User: What chemical problem does this site on bacterial flavodoxin pose? It mixes acidic side chains with aromatic and other nonpolar ones, much of it on loops.

Target sequence: MIGIIYGSSMGNTEEAAQFLGENLGLENEVLNICDIDAQKINSFDKLIFGTSTWGSGDLQDDWDAFDFSALKLSGKTAAFFGMGDSESYSDEYCNGMAKLYDAVVAQGAKPVGEVSTDGYTFDGSDAVRNGKFIGLALDADNESDKTEGRILAWIEQIKPFFA

Starting binder: MSRRSRENEDREGRRRAAERGLLFLAAAAVLRRRGEDEEAERYEETGERIAGYNPDADLGDLRDRGAALSDEEVERRVRRYFRYQ

This is the structural model for those sequences.
């Protein structure tokens, strides 16, 4: 069973998570982190995590309040997506995703779903490791017309790890 | 991580929660002044949830402080600290 777990303050990350769940082509539950606890997350065999980024590079507030130490994800496949603002926060692009990634991987998750930086414009990002995004970077503020296409392409990339 | 280090992080998290809850409530007040009641309600619900992560937060006080901020002050603080994602 696949859990798609997102933290969303104003709905953009929620919309992305719902679109991902609808198009994944594998059985899944789409859940807001503010509605569930660690026990629910620990019940999934494989996970996809999503978050927005605050202007200072902080985690989205519901994730920020979450006790990651309660997660027991050793050996579980996890993929990540995150929202950023490539114009207003070009040097902190999708840093919230990087923080979520580190917190989840620290609890034993096995990350998949790296994304090329080709086709992205930004000055810096903590989510870029070894020349690639650690997950799917999305920009609903400046590139909203690309969001669905990016998600659909990413699904094809990650699906073999989730089947 | 030591217990003292974890306690410092919890204290900082609670402070962020109250401050960001205030900003959501202030944004809601601006939206209501502009007649955008449905969106204002979304900001209020979010602000109350976020502020509630700080058990010492007084929601009445935060609403009053948020409503007292001018549209210009809210725009400046929102631009500096918020992302709509």
């Amino acid at each position: 069973m696949i859990g798609i777990i997102y933290g969303s303050s104003m709905g953009n990350t929620e919309e992305a998570a719902q679109f991902l769940g609808e198009n994944l082509g594998l059985e899944n539950e789409v859940l807001n982190i503010c509605d569930i606890d660690a026990q629910k997350i620990n019940s999934f065999d494989k996970l996809i995590f999503g978050t927005s980024t605050w202007g200072s590079g902080d985690l989205q507030d519901d994730w920020d309040a979450f006790d990651f130490s309660a997660l027991k994800l050793s050996g579980k496949t996890a993929a990540f997506f995150g929202m950023g603002d490539s114009e207003s926060y070009s040097d902190e692009y999708c840093n919230g995703m990087a923080k979520l990634y580190d917190a989840v991987v620290a609890q034993g998750a096995k990350p998949v779903g790296e994304v090329s930086t080709d086709g992205y414009t930004f000055d810096g990002s903590d989510a870029v490791r070894n020349g690639k995004f650690i997950g799917l970077a999305l920009d609903a503020d400046n590139e909203s017309d690309k969001t669905e296409g990016r998600i659909l392409a990413w699904i094809e990339q990650i699906k073999p790890f989730f089947a | 991580m030591s217990r003292r280090s974890r306690e410092n992080e919890d204290r900082e998290g609670r402070r962020r929660a109250a401050e960001r809850g205030l900003l959501f409530l202030a944004a809601a007040a601006v939206l209501r002044r502009r007649g955008e009641d449905e969106e204002a309600e979304r900001y209020e619900e979010t602000g109350e949830r976020i502020a509630g992560y700080n058990p010492d937060a007084d929601l009445g006080d935060l609403r009053d402080r948020g409503a007292a901020l001018s549209d210009e002050e809210v725009e400046r603080r929102v631009r500096r600290y918020f992302r709509y994602q």

Expert: A binder has to cover nonpolar surface without leaving carboxylates and backbone groups short of polar partners. Every structure and change in binding described here is computed, not measured. Each candidate is compared with the parent, the best design so far.

User: What happens with methionine in place of the binder's Arg49 and tyrosine in place of Arg83?

Expert: The candidate ranks worse. In the parent, Arg49 on helix 2 forms a salt bridge with the target's Asp62, and Arg83 in the terminal loop forms one with the target's Asp85. Neutral replacements cannot keep these, a plausible cause, but the model finds no reliable placement for this candidate.

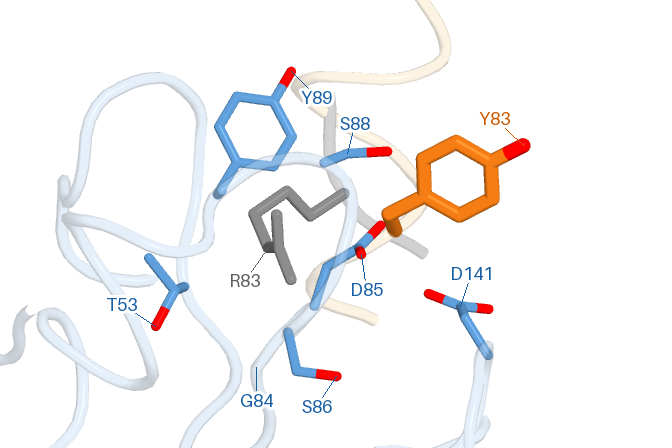
Tyrosine in place of Arg83 near the target's Asp85 and Tyr89, with the old side chain gray, the new one orange and target residues blue. Here and below, any dashes link polar atoms that lie close in one sampled model; the text counts only contacts that most of the models share.

User: And isoleucine in place of Asp10, with tyrosine in place of Phe24?

Expert: This pair ranks better and becomes the parent. Both sit on helix 1, where position 10 makes no lasting contact either way. Phe24 lies against the target's Ser9, Met10 and Trp54; tyrosine keeps Met10 and hydrogen-bonds to Asp61. Its hydroxyl plausibly suits this border between nonpolar and acidic surface, though neither substitution is tested alone.

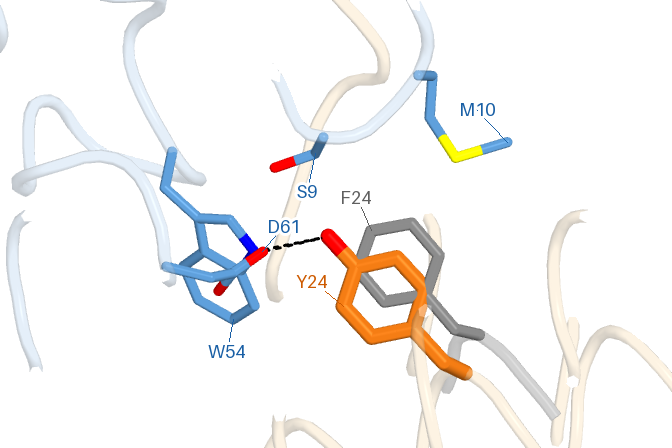
Tyrosine in place of Phe24, with the target's Ser9, Met10, Trp54 and Asp61.

User: What about valine in place of Arg42, phenylalanine in place of Arg49 and glutamate in place of Tyr81?

Expert: By the model, this is far less likely to bind. No dependable pose emerges. In the parent, Arg42 hydrogen-bonds to the target's Met10 backbone, Arg49 pairs with Asp62, and Tyr81 on helix 4 rests on Trp54. Removing positive charge while adding negative charge probably suits this acidic site poorly.

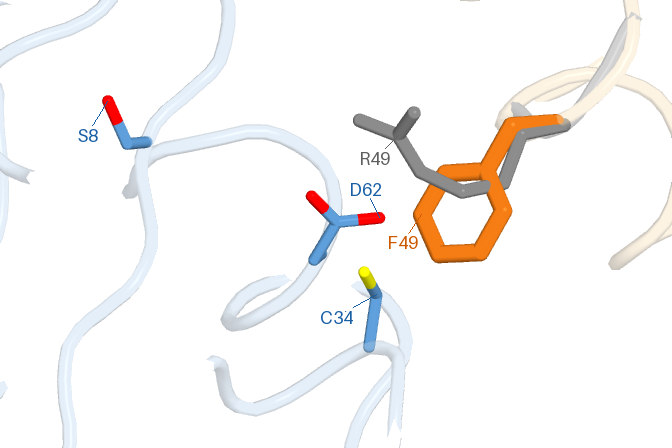
Phenylalanine in place of Arg49, overlaid on the parent's pose, near the target's Cys34 and Asp62.

User: How does glycine in place of Tyr84 fare, together with tyrosine in place of Gln85?

Expert: It ranks worse. These last two binder residues lose their hold: Tyr84 leans on the target's Met10 and Gln85 hydrogen-bonds to the target's Gly84 backbone, whereas the new glycine only grazes Asp141 and the new tyrosine only brushes Met10 and Asn12.

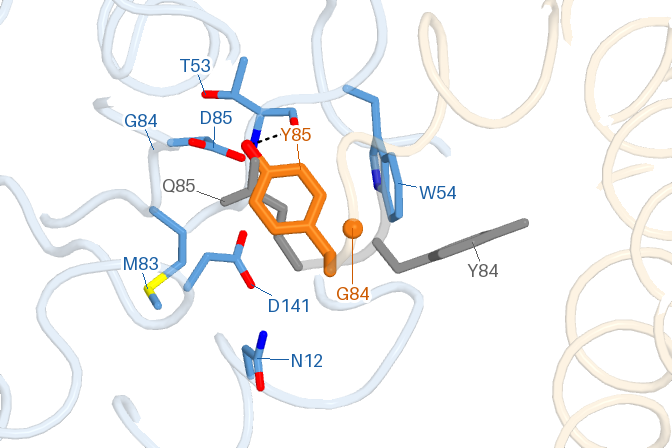
Glycine in place of Tyr84 and tyrosine in place of Gln85, near the target's Asn12, Trp54 and Asp141.

User: Suppose valine goes in place of Ile50 and asparagine in place of Arg83.

Expert: The result ranks better and is the new parent. Valine on helix 2 touches the target's Asp61, as isoleucine does. Asn83 gives up arginine's salt bridge to the target's Asp85 and hydrogen bond to Ser88, but hydrogen-bonds to Tyr89. That bridge is therefore dispensable here, although the credit cannot be divided between the substitutions.

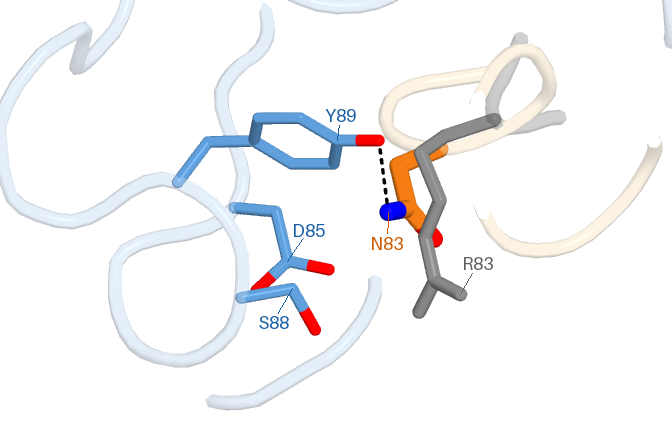
Asparagine in place of Arg83, with the target's Asp85, Ser88 and Tyr89.

User: What does leucine in place of Phe82 do?

Expert: The ranking is about the same, so the parent stays. Both side chains, at this position in the binder's terminal loop, lie against the target's Trp54. Nonpolar contact seems sufficient without an aromatic ring.

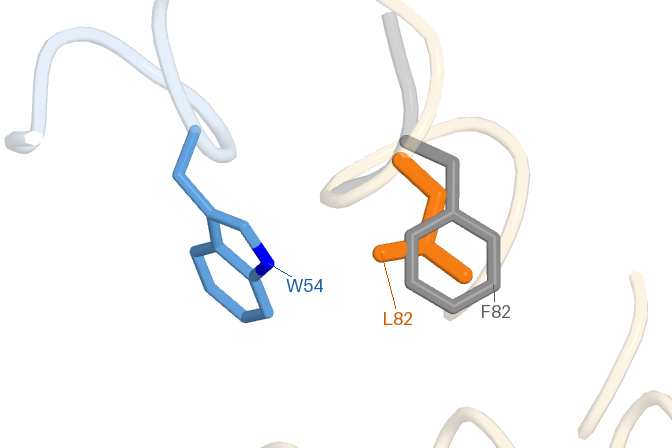
Leucine in place of Phe82 beside the target's Trp54.

User: And leucine in place of Arg77, serine in place of Tyr81 and glycine in place of Tyr84?

Expert: The model makes this candidate more likely to bind, and all three carry forward. Position 77 on helix 4 has no stable contact before or after. Ser81 keeps its contact with the target's Trp54 and its backbone bond to Gly55, adding a backbone bond to Tyr89. Glycine surrenders Tyr84's packing, but the binder's Asn83 gains hydrogen bonds to the target's Thr53 and Gly55 backbone. Smaller side chains may let the chain settle closer.

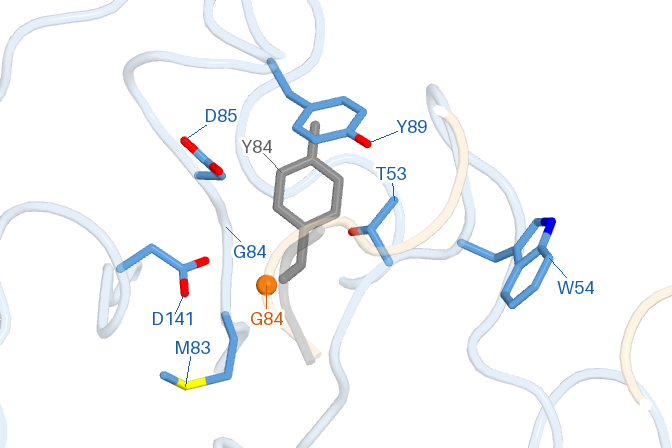
Glycine in place of Tyr84, near the target's Thr53, Gly84, Asp85 and Tyr89.

User: How about leucine in place of Arg80?

Expert: Its rank is essentially unchanged, and arginine stays. Either residue at this helix 4 position only skims the target's Gly55 and Tyr89, so the charge appears to matter little.

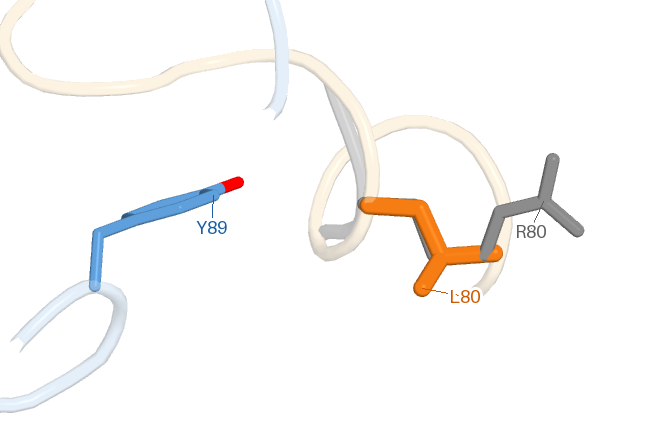
Leucine in place of Arg80 near the target's Tyr89.

User: What follows from arginine in place of Tyr24 and aspartate in place of Thr46?

Expert: That candidate ranks far worse. Arg24 forms a salt bridge with the target's Asp61 but loses tyrosine's packing against Met10 and Trp54. On helix 2, Asp46 loses threonine's hydrogen bond to the target's Ser9 backbone and brings negative charge toward an acidic surface. Either could be responsible; the new bridge does not compensate.

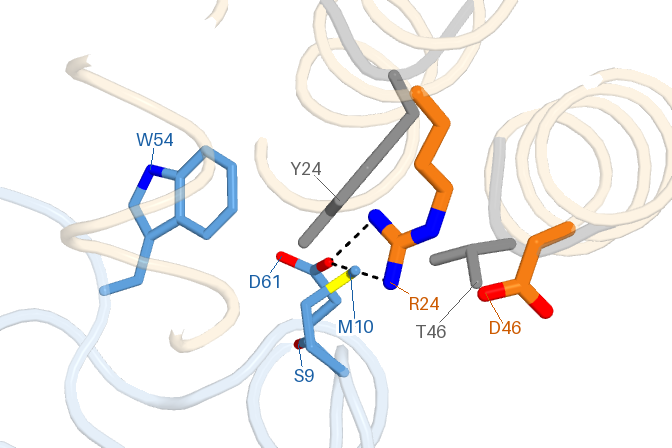
Arginine in place of Tyr24 and aspartate in place of Thr46, with the target's Ser9, Met10, Trp54 and Asp61.

User: And asparagine in place of Arg20?

Expert: It is less likely to bind, by the model. From helix 1, Arg20 lies along the target's Trp54, hydrogen-bonds to the Leu59 backbone and forms salt bridges with Asp61 and Asp64. Asparagine still touches and hydrogen-bonds to Trp54 and Asp61, but apparently lacks the reach and charge to replace the rest.

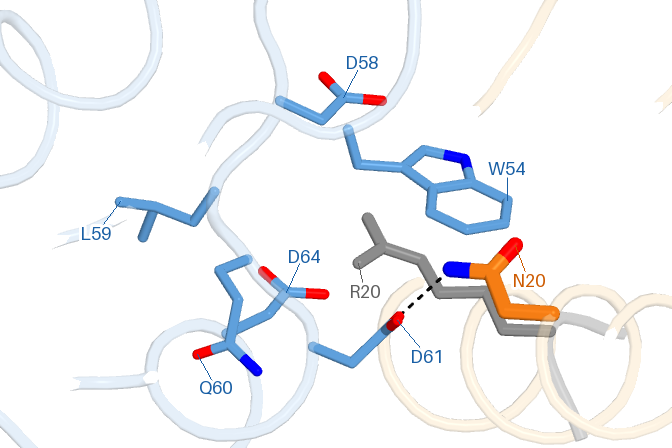
Asparagine in place of Arg20, with the target's Trp54, Leu59, Asp61 and Asp64.

User: What about lysine in place of Tyr53, with leucine in place of Gln85?

Expert: This ranks far worse. The model cannot place it with confidence, so only the parent offers clues. There, Tyr53 on helix 2 hydrogen-bonds to the target's Asp62 and covers Ala65, while Gln85 hydrogen-bonds to Ser9, Ser52 and nearby backbone. Lysine has no ring and leucine no polar side-chain group; either loss may matter.

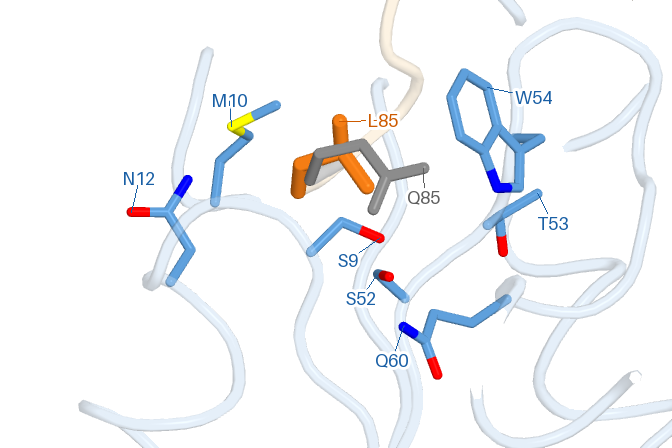
Leucine in place of Gln85, near the target's Ser9, Met10, Ser52 and Thr53.

User: How do glycine in place of Arg20 and glutamine in place of Arg80 compare with the parent?

Expert: Together they rank far worse. Gly20 hardly reaches the target's Trp54 and has no salt bridges, while Gln80 makes a backbone hydrogen bond to Tyr89. Since position 80 tolerates leucine, position 20 is the likelier cause, perhaps also because glycine destabilizes helices.

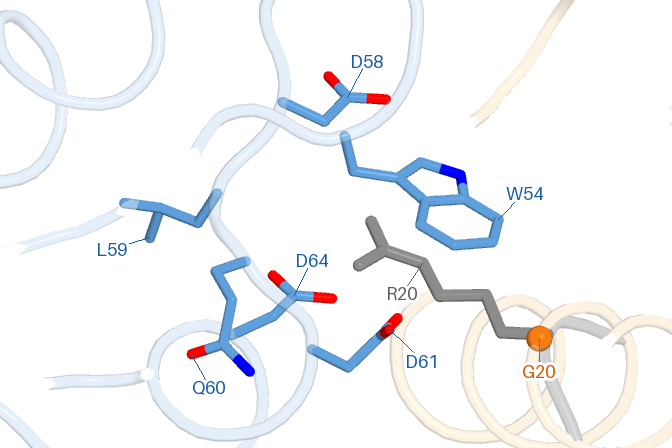
Glycine in place of Arg20, with the target's Trp54, Asp61 and Asp64.

User: Consider threonine in place of Arg16, lysine in place of Val50 and leucine in place of the binder's Gly84.

Expert: The model rates this far less likely to bind. It yields no trustworthy pose. Threonine cannot keep the salt bridge from Arg16 on helix 1 to the target's Asp64. Lysine adds length where valine meets Asp61, and leucine adds bulk where glycine lightly touches the target's loops. Crowding is possible, but the effects cannot be separated.

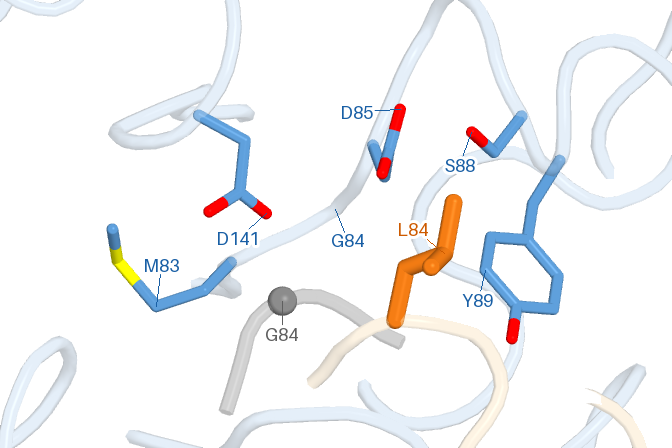
Leucine in place of the binder's Gly84, overlaid on the parent's pose, near the target's Met83, Asp85 and Tyr89.

User: What does methionine in place of Arg20 give?

Expert: A candidate that ranks far worse. Methionine touches the target's Trp54 and Asp61 but loses the salt bridges and the bond to Leu59. The binder's Leu23 and Ser81 also leave Trp54. Taken with asparagine and glycine, this suggests that position 20 needs charge and hydrogen bonding as well as length.

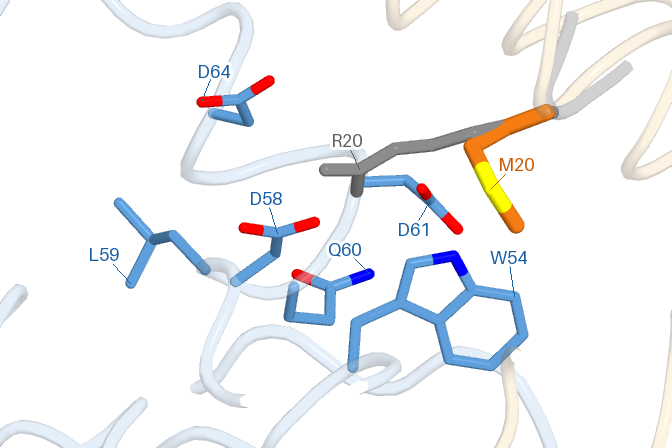
Methionine in place of Arg20, with the target's Trp54, Leu59, Asp61 and Asp64.

User: And tyrosine in place of Gln85, by itself?

Expert: It ranks far better and becomes the parent. Glutamine's hydrogen bonds to the target's Ser9 and Ser52 give way to packing against Ser9, Met10, Ser52, Thr53, Trp54, Gln60 and Asp61. Tyrosine hydrogen-bonds to both the side chain and backbone of Asp61, and backbone bonds to Gly11 and Asn12 remain. The ring seems to fill a pocket with a polar far end.

The earlier candidate with Gly84 and Tyr85 ranks worse than its own parent, so context matters. The binder's Ser81 and Asn83, absent there, may position the tail.

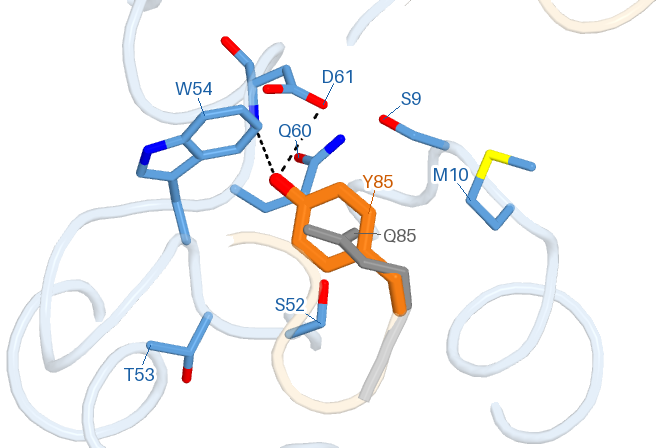
Tyrosine in place of Gln85, among the target's Ser9, Met10, Ser52, Trp54 and Asp61.

User: What about valine in place of Arg42 and proline in place of Arg80?

Expert: These rank far worse. On helix 2, Val42 rests against the target's Met10, which arginine only grazes, and Pro80 makes a backbone bond to Tyr89. However, the binder's Ser81 and Tyr85 lose backbone bonds to the target's Tyr89 and Gly11, respectively. Proline may distort helix 4, though valine appears in another poorly ranked candidate and could contribute.

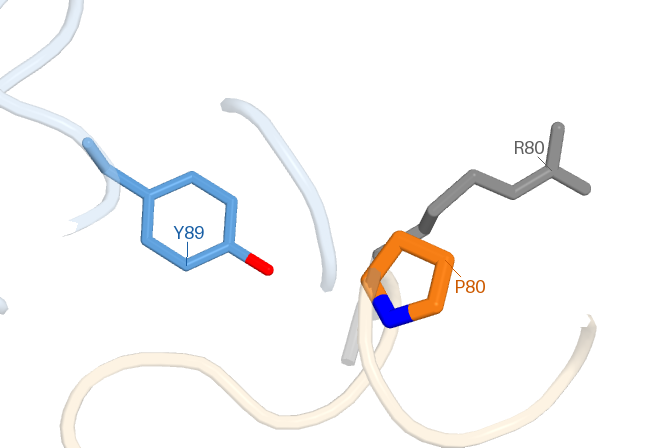
Proline in place of Arg80 near the target's Tyr89.

User: And arginine in place of Asn83, tyrosine in place of Gly84 and glutamine in place of Tyr85?

Expert: Restoring this original tail makes binding far less likely, by the model. Arg83 touches the target's Asp85 and Tyr89 but lacks asparagine's bonds to Thr53, Gly55 and Glu92. Tyr84, like glycine, makes only glancing contact, and Gln85 lacks tyrosine's hold on Trp54 and Asp61. The tail plausibly works as a unit.

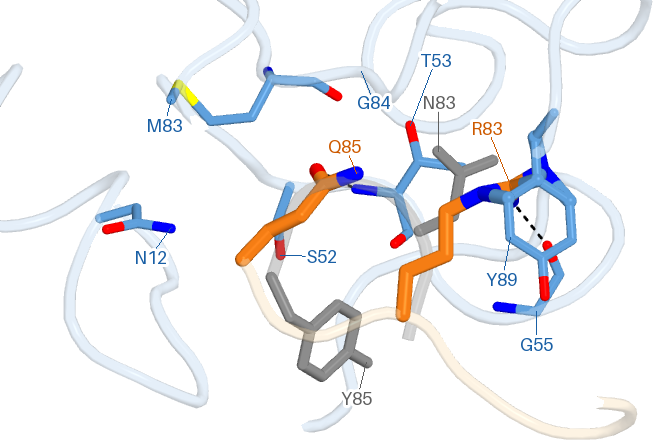
Arginine in place of Asn83 and glutamine in place of Tyr85, near the target's Ser52, Thr53, Gly55 and Tyr89.

User: Which design is best overall?

Expert: The one carrying Ile10, Tyr24, Val50, Leu77, Ser81, Asn83, Gly84 and Tyr85. It ranks far better than the start, with a confidently predicted interface.

Final binder: MSRRSRENEIREGRRRAAERGLLYLAAAAVLRRRGEDEEAERYEETGERVAGYNPDADLGDLRDRGAALSDEEVERLVRRSFNGY

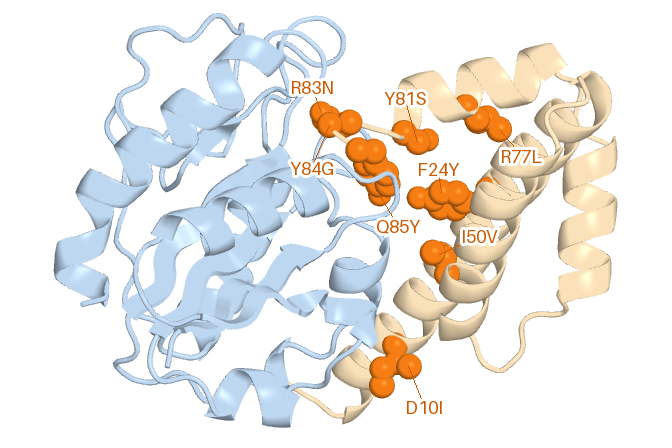
The final complex, with the target pale blue, the binder pale orange and side chains that differ from the start as orange spheres.

User: So what does this target want from a binder?

Expert: The predictions most clearly favor arginine at binder position 20, spanning the target's Trp54, Asp61 and Asp64, and tyrosine at 85, reaching past Trp54 to Asp61. That tyrosine succeeds in a tail with small Ser81, polar Asn83 and Gly84, lying close to the target's loops.

With less certainty, because they change only in combination, the predictions favor Arg16 and Arg49 facing the target's Asp64 and Asp62, and tyrosines at 24 and 53 that both pack and hydrogen-bond. Position 82 accepts phenylalanine or leucine, and position 80 arginine or leucine.

They disfavor neutral replacements for Arg20 and, more tentatively, added acids at the interface, leucine at 85, valine at 42 and proline in helix 4. Positive charge alone does not appear to be enough: the favored side chains cover nonpolar surface while giving a neighboring carboxylate or backbone group a partner.